Researcher: The target is an SCP2 sterol-binding domain-containing protein from Anaerolinea sp., with this sequence: MQEPEKNRITQILLQAFQPEKAGAIKAVIQVELSGMNGGNYYLRIENGHLEGGEGRVEKPHLTLVSDMQTLMDILQKKSDPMNAFFQGRLQVKG

The starting design is a 72-residue minibinder: MSRKTLEFYEAMRRFLRENGIDIDVDVDVDGDDAREGARELLLFIRLRIYYIMMPEEKRRRLERLMERLRRQ

Backbone model:
């Protein structure tokens, strides 16, 4: 019945997306998640719209790297992304 | 959201405004909305996008500010 984690991750972000806060951003973000049930996901922001899916994109503007647990901790408010970044649990390339 | 994270967001907003980017960093830290964690991640992503779009000299200044705040 339910798709793998990719549908939940992108669905959660799509449901939380606030078009009025996107400004004029036009960017493609690659998300690389390691560990059990990890994978590659992308987000595309343009014209106040967010879309996302599974897979790798050719030329992302930004790449986020973490394990799945760190991402889930952030989404569940057990950690915040700025703190995870400073601790090295969330890495940023771009 | 931790108090240190709030201080980072405010410092970031001030820095970006000084460089011509006015961004809304208001996040409800006491909200019970199940999507608040995802909103924080999306804010982090937006802040990073603005960071990579600025000239390298300004990016390095922001990096030094963030590192100083982290070490406090």
């Amino acid at each position: 019945m339910q798709e793998p984690e990719k549908n939940r991750i992108t669905q959660i972000l799509l449901q939380a997306f606030q078009p009025e806060k996107a400004g004029a951003i036009k960017a493609v973000i690659q998300v690389e998640l390691s560990g059990m049930n990890g994978g590659n996901y992308y987000l595309r922001i343009e014209n106040g719209h967010l879309e996302g899916g599974e897979g790798r994109v050719e030329k992302p503007h930004l790449t986020l790297v973490s394990d799945m647990q760190t991402l889930m901790d952030i989404l569940q408010k057990k950690s915040d992304p700025m703190n995870a970044f400073f601790q090295g649990r969330l890495q940023v390339k771009g | 959201m931790s108090r240190k994270t709030l201080e980072f967001y405010e410092a970031m907003r001030r820095f970006l405004r000084e460089n011509g980017i006015d961004i809304d960093v208001d996040v409800d830290v006491d909200g019970d909305d199940a999507r608040e964690g995802a909103r924080e991640l999306l804010l982090f992503i937006r802040l990073r996008i603005y960071y990579i779009m600025m000239p390298e000299e300004k990016r390095r200044r922001l990096e030094r500010l963030m590192e100083r705040l982290r070490r406090q």

Where do they meet?

Modeller: The binder's second helix lies along a largely hydrophobic target surface that includes L13, I29, L62, L64 and V92. Its first and third helices reach target M82 and F86, and its acidic residues pair with target K21 and K77. All structures and outcomes here are computed, not measured. Each step modifies the best design so far, called the template.

Researcher: The first step is A38S with L41F, in the second helix. A38 grazes target I12 and A16, and L41 grazes target L64, L71 and I74. Would the pair change binding?

Modeller: Yes, predicted binding is far weaker, with no reliable placement on the target. The phenyl ring may crowd this hydrophobic patch, or the hydroxyl may suit it poorly.

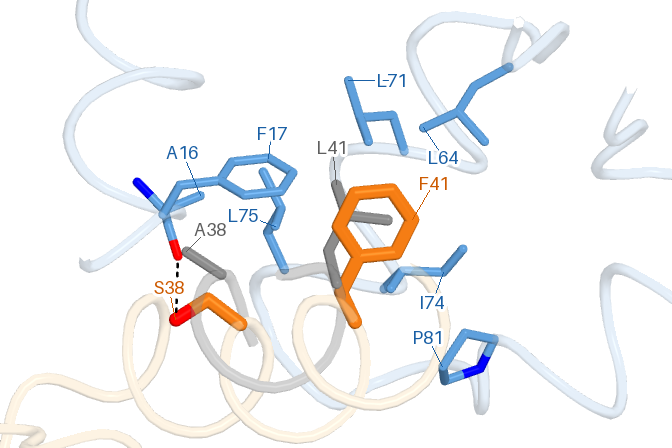
L41F and A38S near target A16, L64, L71 and I74, with old side chains gray, new ones orange and target residues blue. Each close-up shows one of several predicted models, with close polar atoms joined by dashes; only those that persist from model to model count as bonds in the text.

Researcher: E57, in the third helix, has no lasting target contact. Could E57S weaken the interaction?

Modeller: Unlikely; it should stay similar. Serine makes no lasting contact either, which probably explains the indifference.

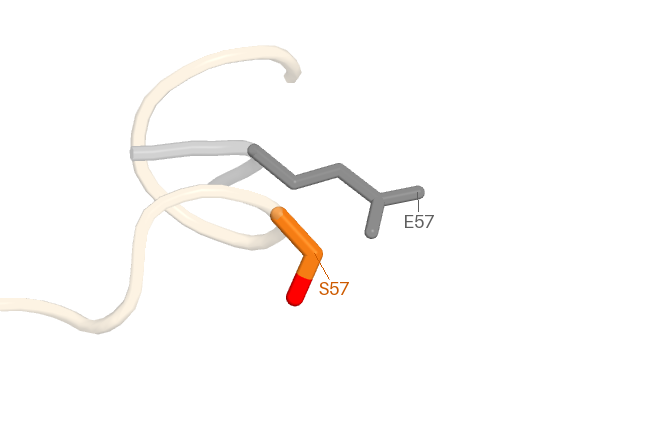
E57S, with no target residue near enough to draw.

Researcher: Y50 rests against target I25, and R70, in the third helix, against target F86. Would Y50V with R70L strengthen the grip?

Modeller: No, predicted binding stays roughly where it was. Leucine still meets F86, while valine loses I25, suggesting that contact is dispensable.

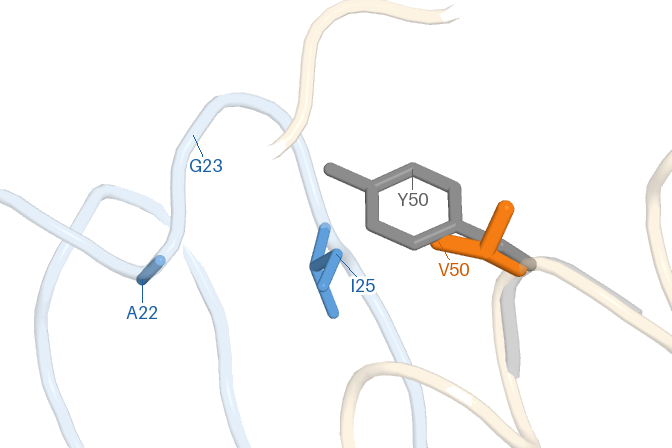
Y50V beside target A22, G23 and I25.

Researcher: In the second helix, G37 skims target I74, L75 and K77, and R48 lies against target L62 and V92. Would G37A with R48M make a difference?

Modeller: Yes, binding is predicted to be stronger, and this becomes the template. Alanine settles against L75, and methionine keeps L62 and V92. Alanine favors a helix, and methionine avoids a charge among hydrophobic residues, so either could help.

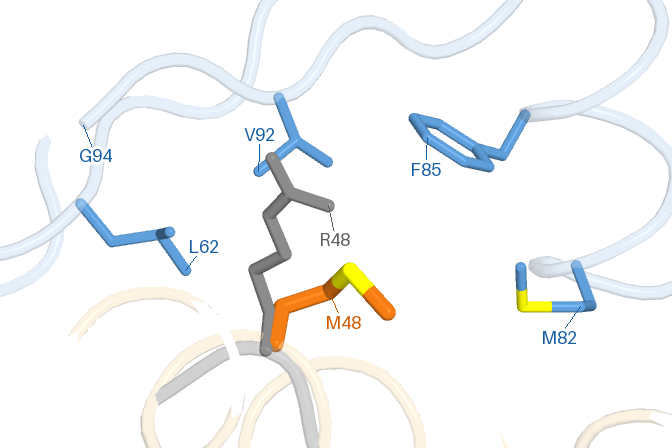
R48M near target L62, F85 and V92.

Researcher: L42 contacts target L13, A16 and F17, and F44 contacts target P81, M82, F85, L90 and V92. Could L42V with F44K weaken the interaction?

Modeller: Yes, it likely weakens it greatly, and no dependable complex emerges. Lysine brings charge to a hydrophobic pocket and valine shortens the reach; either may be responsible.

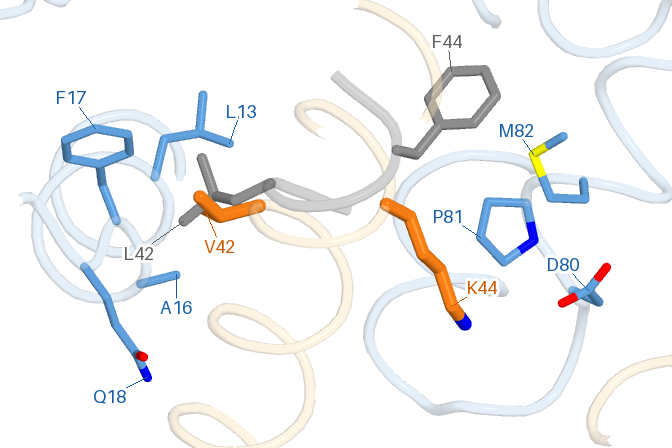
F44K and L42V near target L13, F17, P81 and M82.

Researcher: In the template, A38 touches target I12. Would A38Q strengthen the grip?

Modeller: No, the modelled grip is far weaker, and the binder's placement becomes uncertain. The position probably lacks room for a long polar side chain.

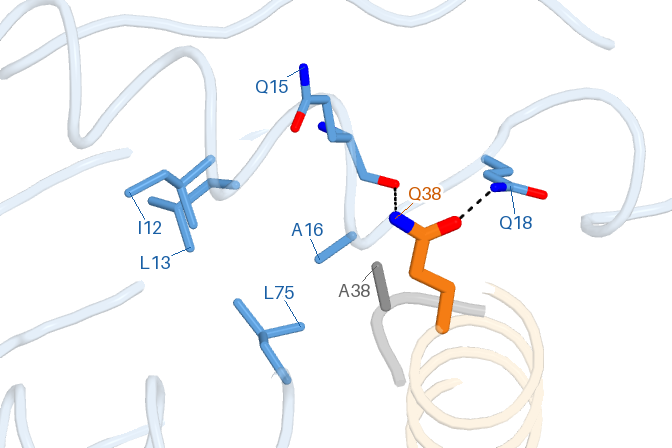
A38Q near target I12, L13, A16 and L75.

Researcher: R39 leans on target Q18, while L69, in the third helix, has no persistent target contact. Would R39F with L69Q alter binding?

Modeller: Yes, it is predicted to be far weaker, with no convincing bound arrangement. Phenylalanine may suit the polar Q18 poorly, or losing leucine may disturb the binder's fold. The contacts don't settle it.

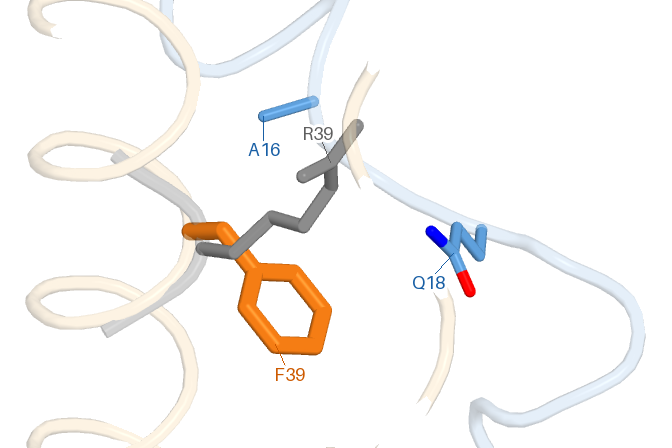
R39F beside target A16 and Q18.

Researcher: I49 nestles against target I25, A27 and I29. Could I49E, together with L69Y away from the target, weaken the interaction?

Modeller: Yes, a large loss is expected, and the binder finds no reliable position. Burying a carboxylate there is plausibly costly, though L69Y may contribute.

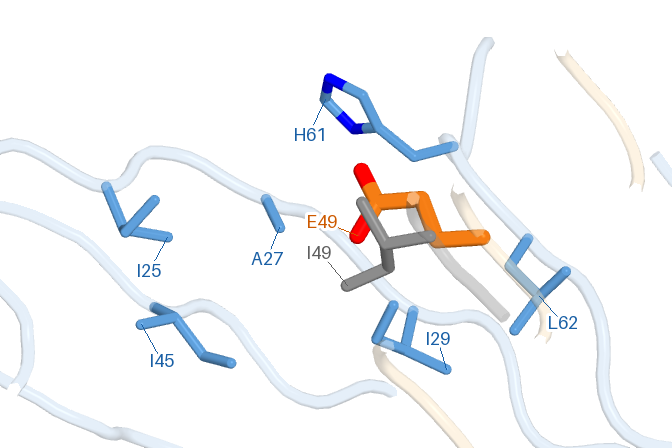
I49E near target I25, A27, I29 and L62.

Researcher: Would I49S alone, at that same patch, strengthen the grip?

Modeller: No, the predicted grip is far weaker. Serine only brushes target I25, A27, I29 and L62. With glutamate, this suggests the position needs hydrophobic bulk, and being uncharged is not enough.

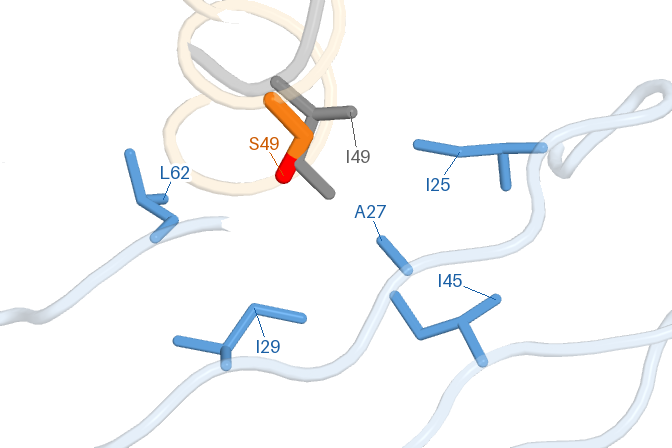
I49S near target I25, A27, I29 and L62.

Researcher: E40 and L41 both touch target P81, and E40 is close to the like charge of target D80. Would E40D with L41K change binding?

Modeller: Yes, computed binding is far weaker, without a trustworthy complex. Lysine would face hydrophobic surroundings, a likely cost, but aspartate also keeps the negative charge and favors a helix less.

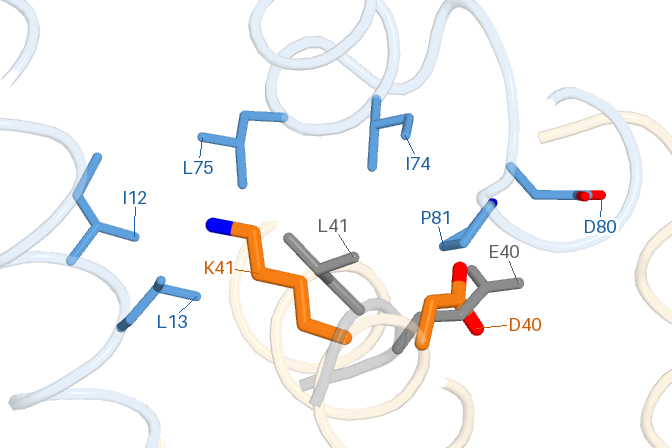
L41K and E40D, overlaid on the template's pose, near target I74, L75, D80 and P81.

Researcher: D33, early in the second helix, just reaches target K77. Could D33E weaken the interaction?

Modeller: Unlikely; it should strengthen it, and this becomes the template. Glutamate now lies against K77. Its extra methylene probably supplies the reach while keeping a complementary charge.

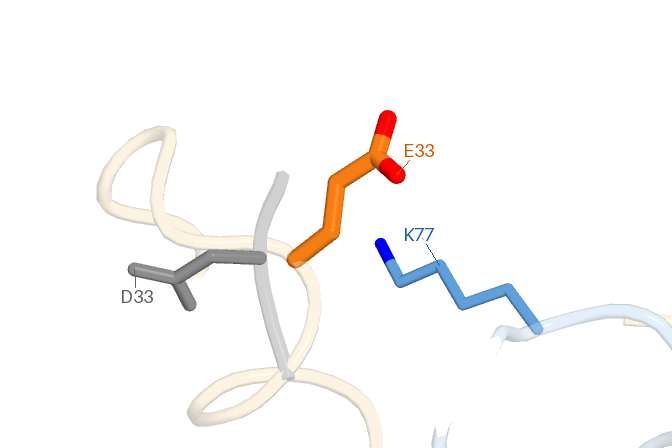
D33E beside target K77.

Researcher: In the first helix, F8 contacts target M82 and F86, and R13 has no stable target contact. Would F8Y with R13E strengthen the grip?

Modeller: Yes, it strengthens predicted binding, and both are carried forward. Tyrosine keeps the same partners, glutamate gains none, and some contacts elsewhere disappear, so the contacts don't explain the gain.

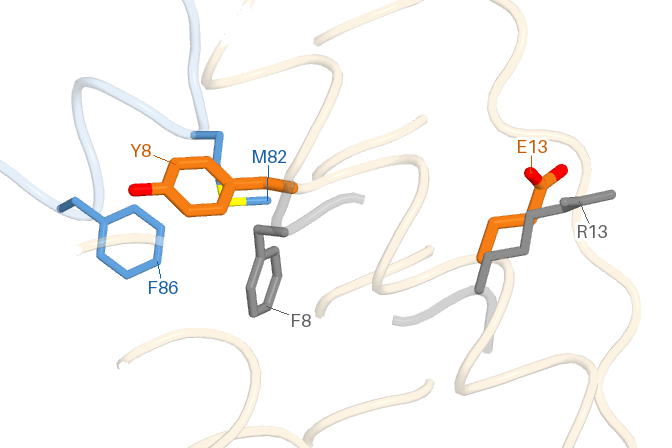
F8Y and R13E, with target M82 and F86.

Researcher: Y9 touches target M82, and F44 fills the pocket around target P81, F85 and V92. Would Y9E with F44R make a difference?

Modeller: Yes, predicted binding is far weaker, with no credible placement. As with F44K, a charge in that pocket is suspect, but neither substitution comes alone.

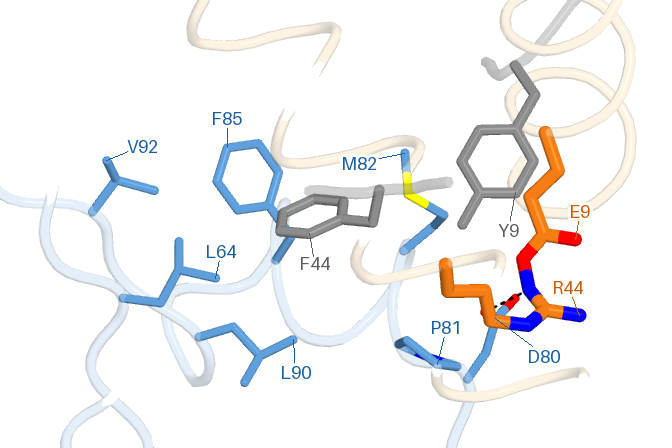
F44R and Y9E near target P81, M82, F85 and V92.

Researcher: M66, in the third helix, rests on target F86. Could M66V weaken the interaction?

Modeller: Yes, it likely weakens it. Valine still touches F86, but binder I52 loses target G94. The shorter, branched side chain may shift how the helices sit.

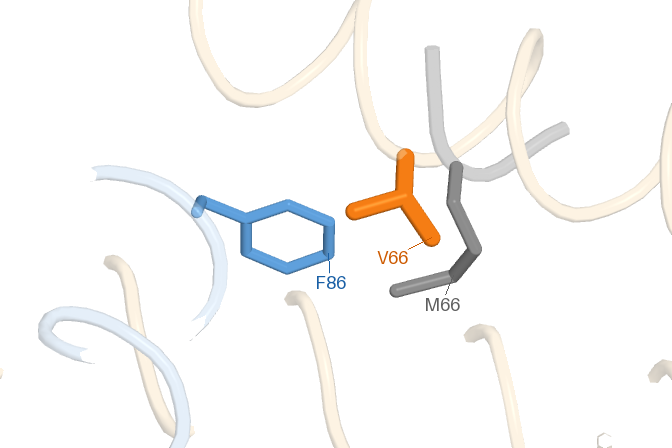
M66V beside target F86.

Researcher: T5, in the first helix, touches target D80 and hydrogen-bonds to it. Would T5S strengthen the grip?

Modeller: No, modelled binding stays about level. Serine keeps the hydrogen bond, and binder S2 also bonds to D80, so the methyl group seems expendable.

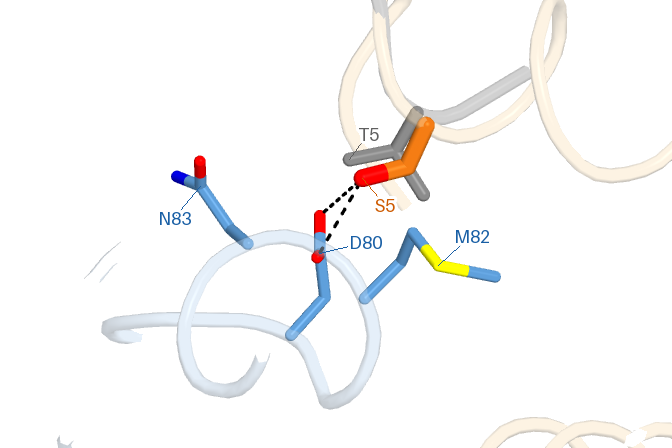
T5S near target D80, M82 and N83.

Researcher: S2, near the binder's N-terminus, skims target D80, and A34, in the second helix, skims target I12 and L75. Would S2R with A34G alter binding?

Modeller: No, the prediction is essentially unchanged. Arginine forms a salt bridge with D80, while glycine only grazes L75, and binder A38 loses I12. The effects may be small or may cancel.

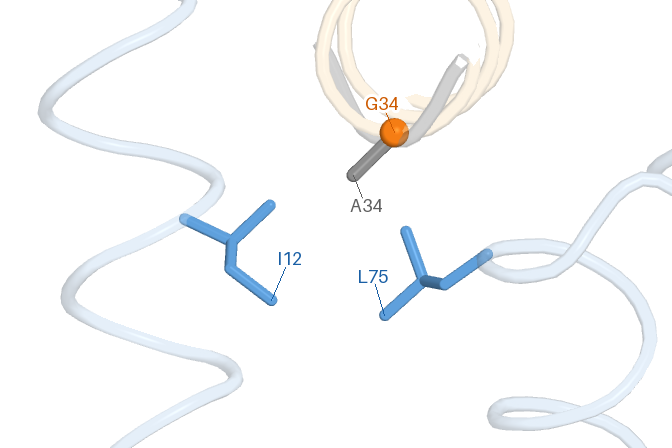
A34G beside target I12 and L75.

Researcher: Y50 still lies against target I25. Could Y50H weaken the interaction?

Modeller: Unlikely; it should stay similar. Histidine keeps that contact, and together with the valine result, this suggests a tolerant position.

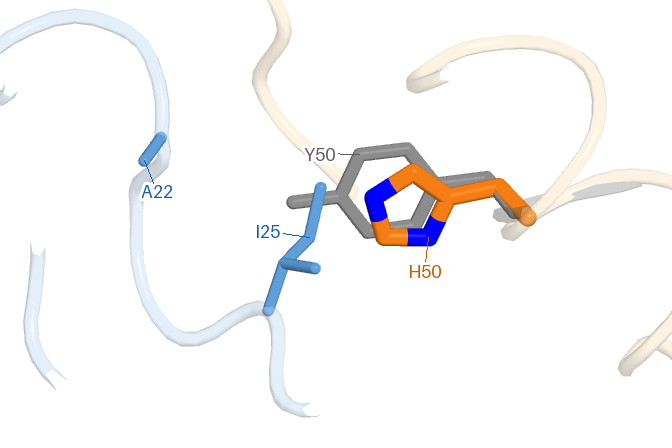
Y50H beside target A22 and I25.

Researcher: V25, in a binder loop, has no regular target contact, and A34 only brushes target I12 and L75. Would V25I with A34L strengthen the grip?

Modeller: Yes, binding is predicted to strengthen, giving a new template. Leucine sits against I12 and L75, and binder R70 gains a hydrogen bond to the backbone of target F86, though binder A38 loses I12. The new isoleucine makes no lasting contact, so leucine's hydrophobic bulk is the likelier cause, but it isn't isolated.

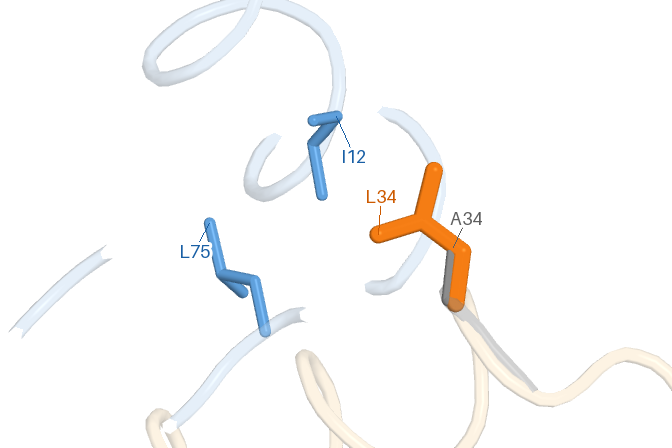
A34L beside target I12 and L75.

Researcher: Which design is best overall?

Modeller: That one, which carries F8Y, R13E, V25I, D33E, A34L, G37A and R48M and is predicted to bind far better than the start. Its sequence is: MSRKTLEYYEAMERFLRENGIDIDIDVDVDGDELREAARELLLFIRLMIYYIMMPEEKRRRLERLMERLRRQ

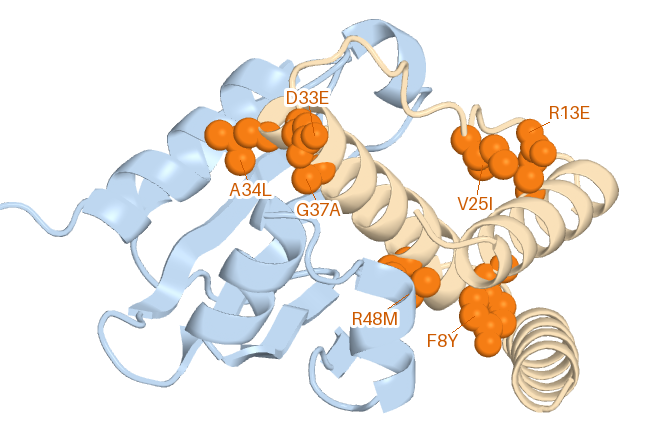
The final complex, with the target pale blue, the binder pale orange and side chains that differ from the start as orange spheres.

Researcher: What does this target want from a binder?

Modeller: The predictions favor a hydrophobic face on the second helix. Binder L42 meets target L13 and F17, F44 fills the pocket by target F85 and V92, and I45 and I49 cover target I29. Keep L41 aliphatic and position 38 small. Binder L34, A37 and M48 extend this face, though each arrives with another substitution.

Around it, the predictions favor binder Y8, Y9 and M66 against target M82 and F86, a hydroxyl at binder position 5 for target D80, glutamates at 33 and 36 for target K77, and aspartates in the binder's loop for target K21. Binder positions 50 and 57 appear tolerant.

Avoid glutamine at binder position 38, serine at 49 and valine at 66, each of which lowers predicted binding on its own. Charges at 41, 44 or 49 also look unfavorable, although that evidence comes only from paired substitutions.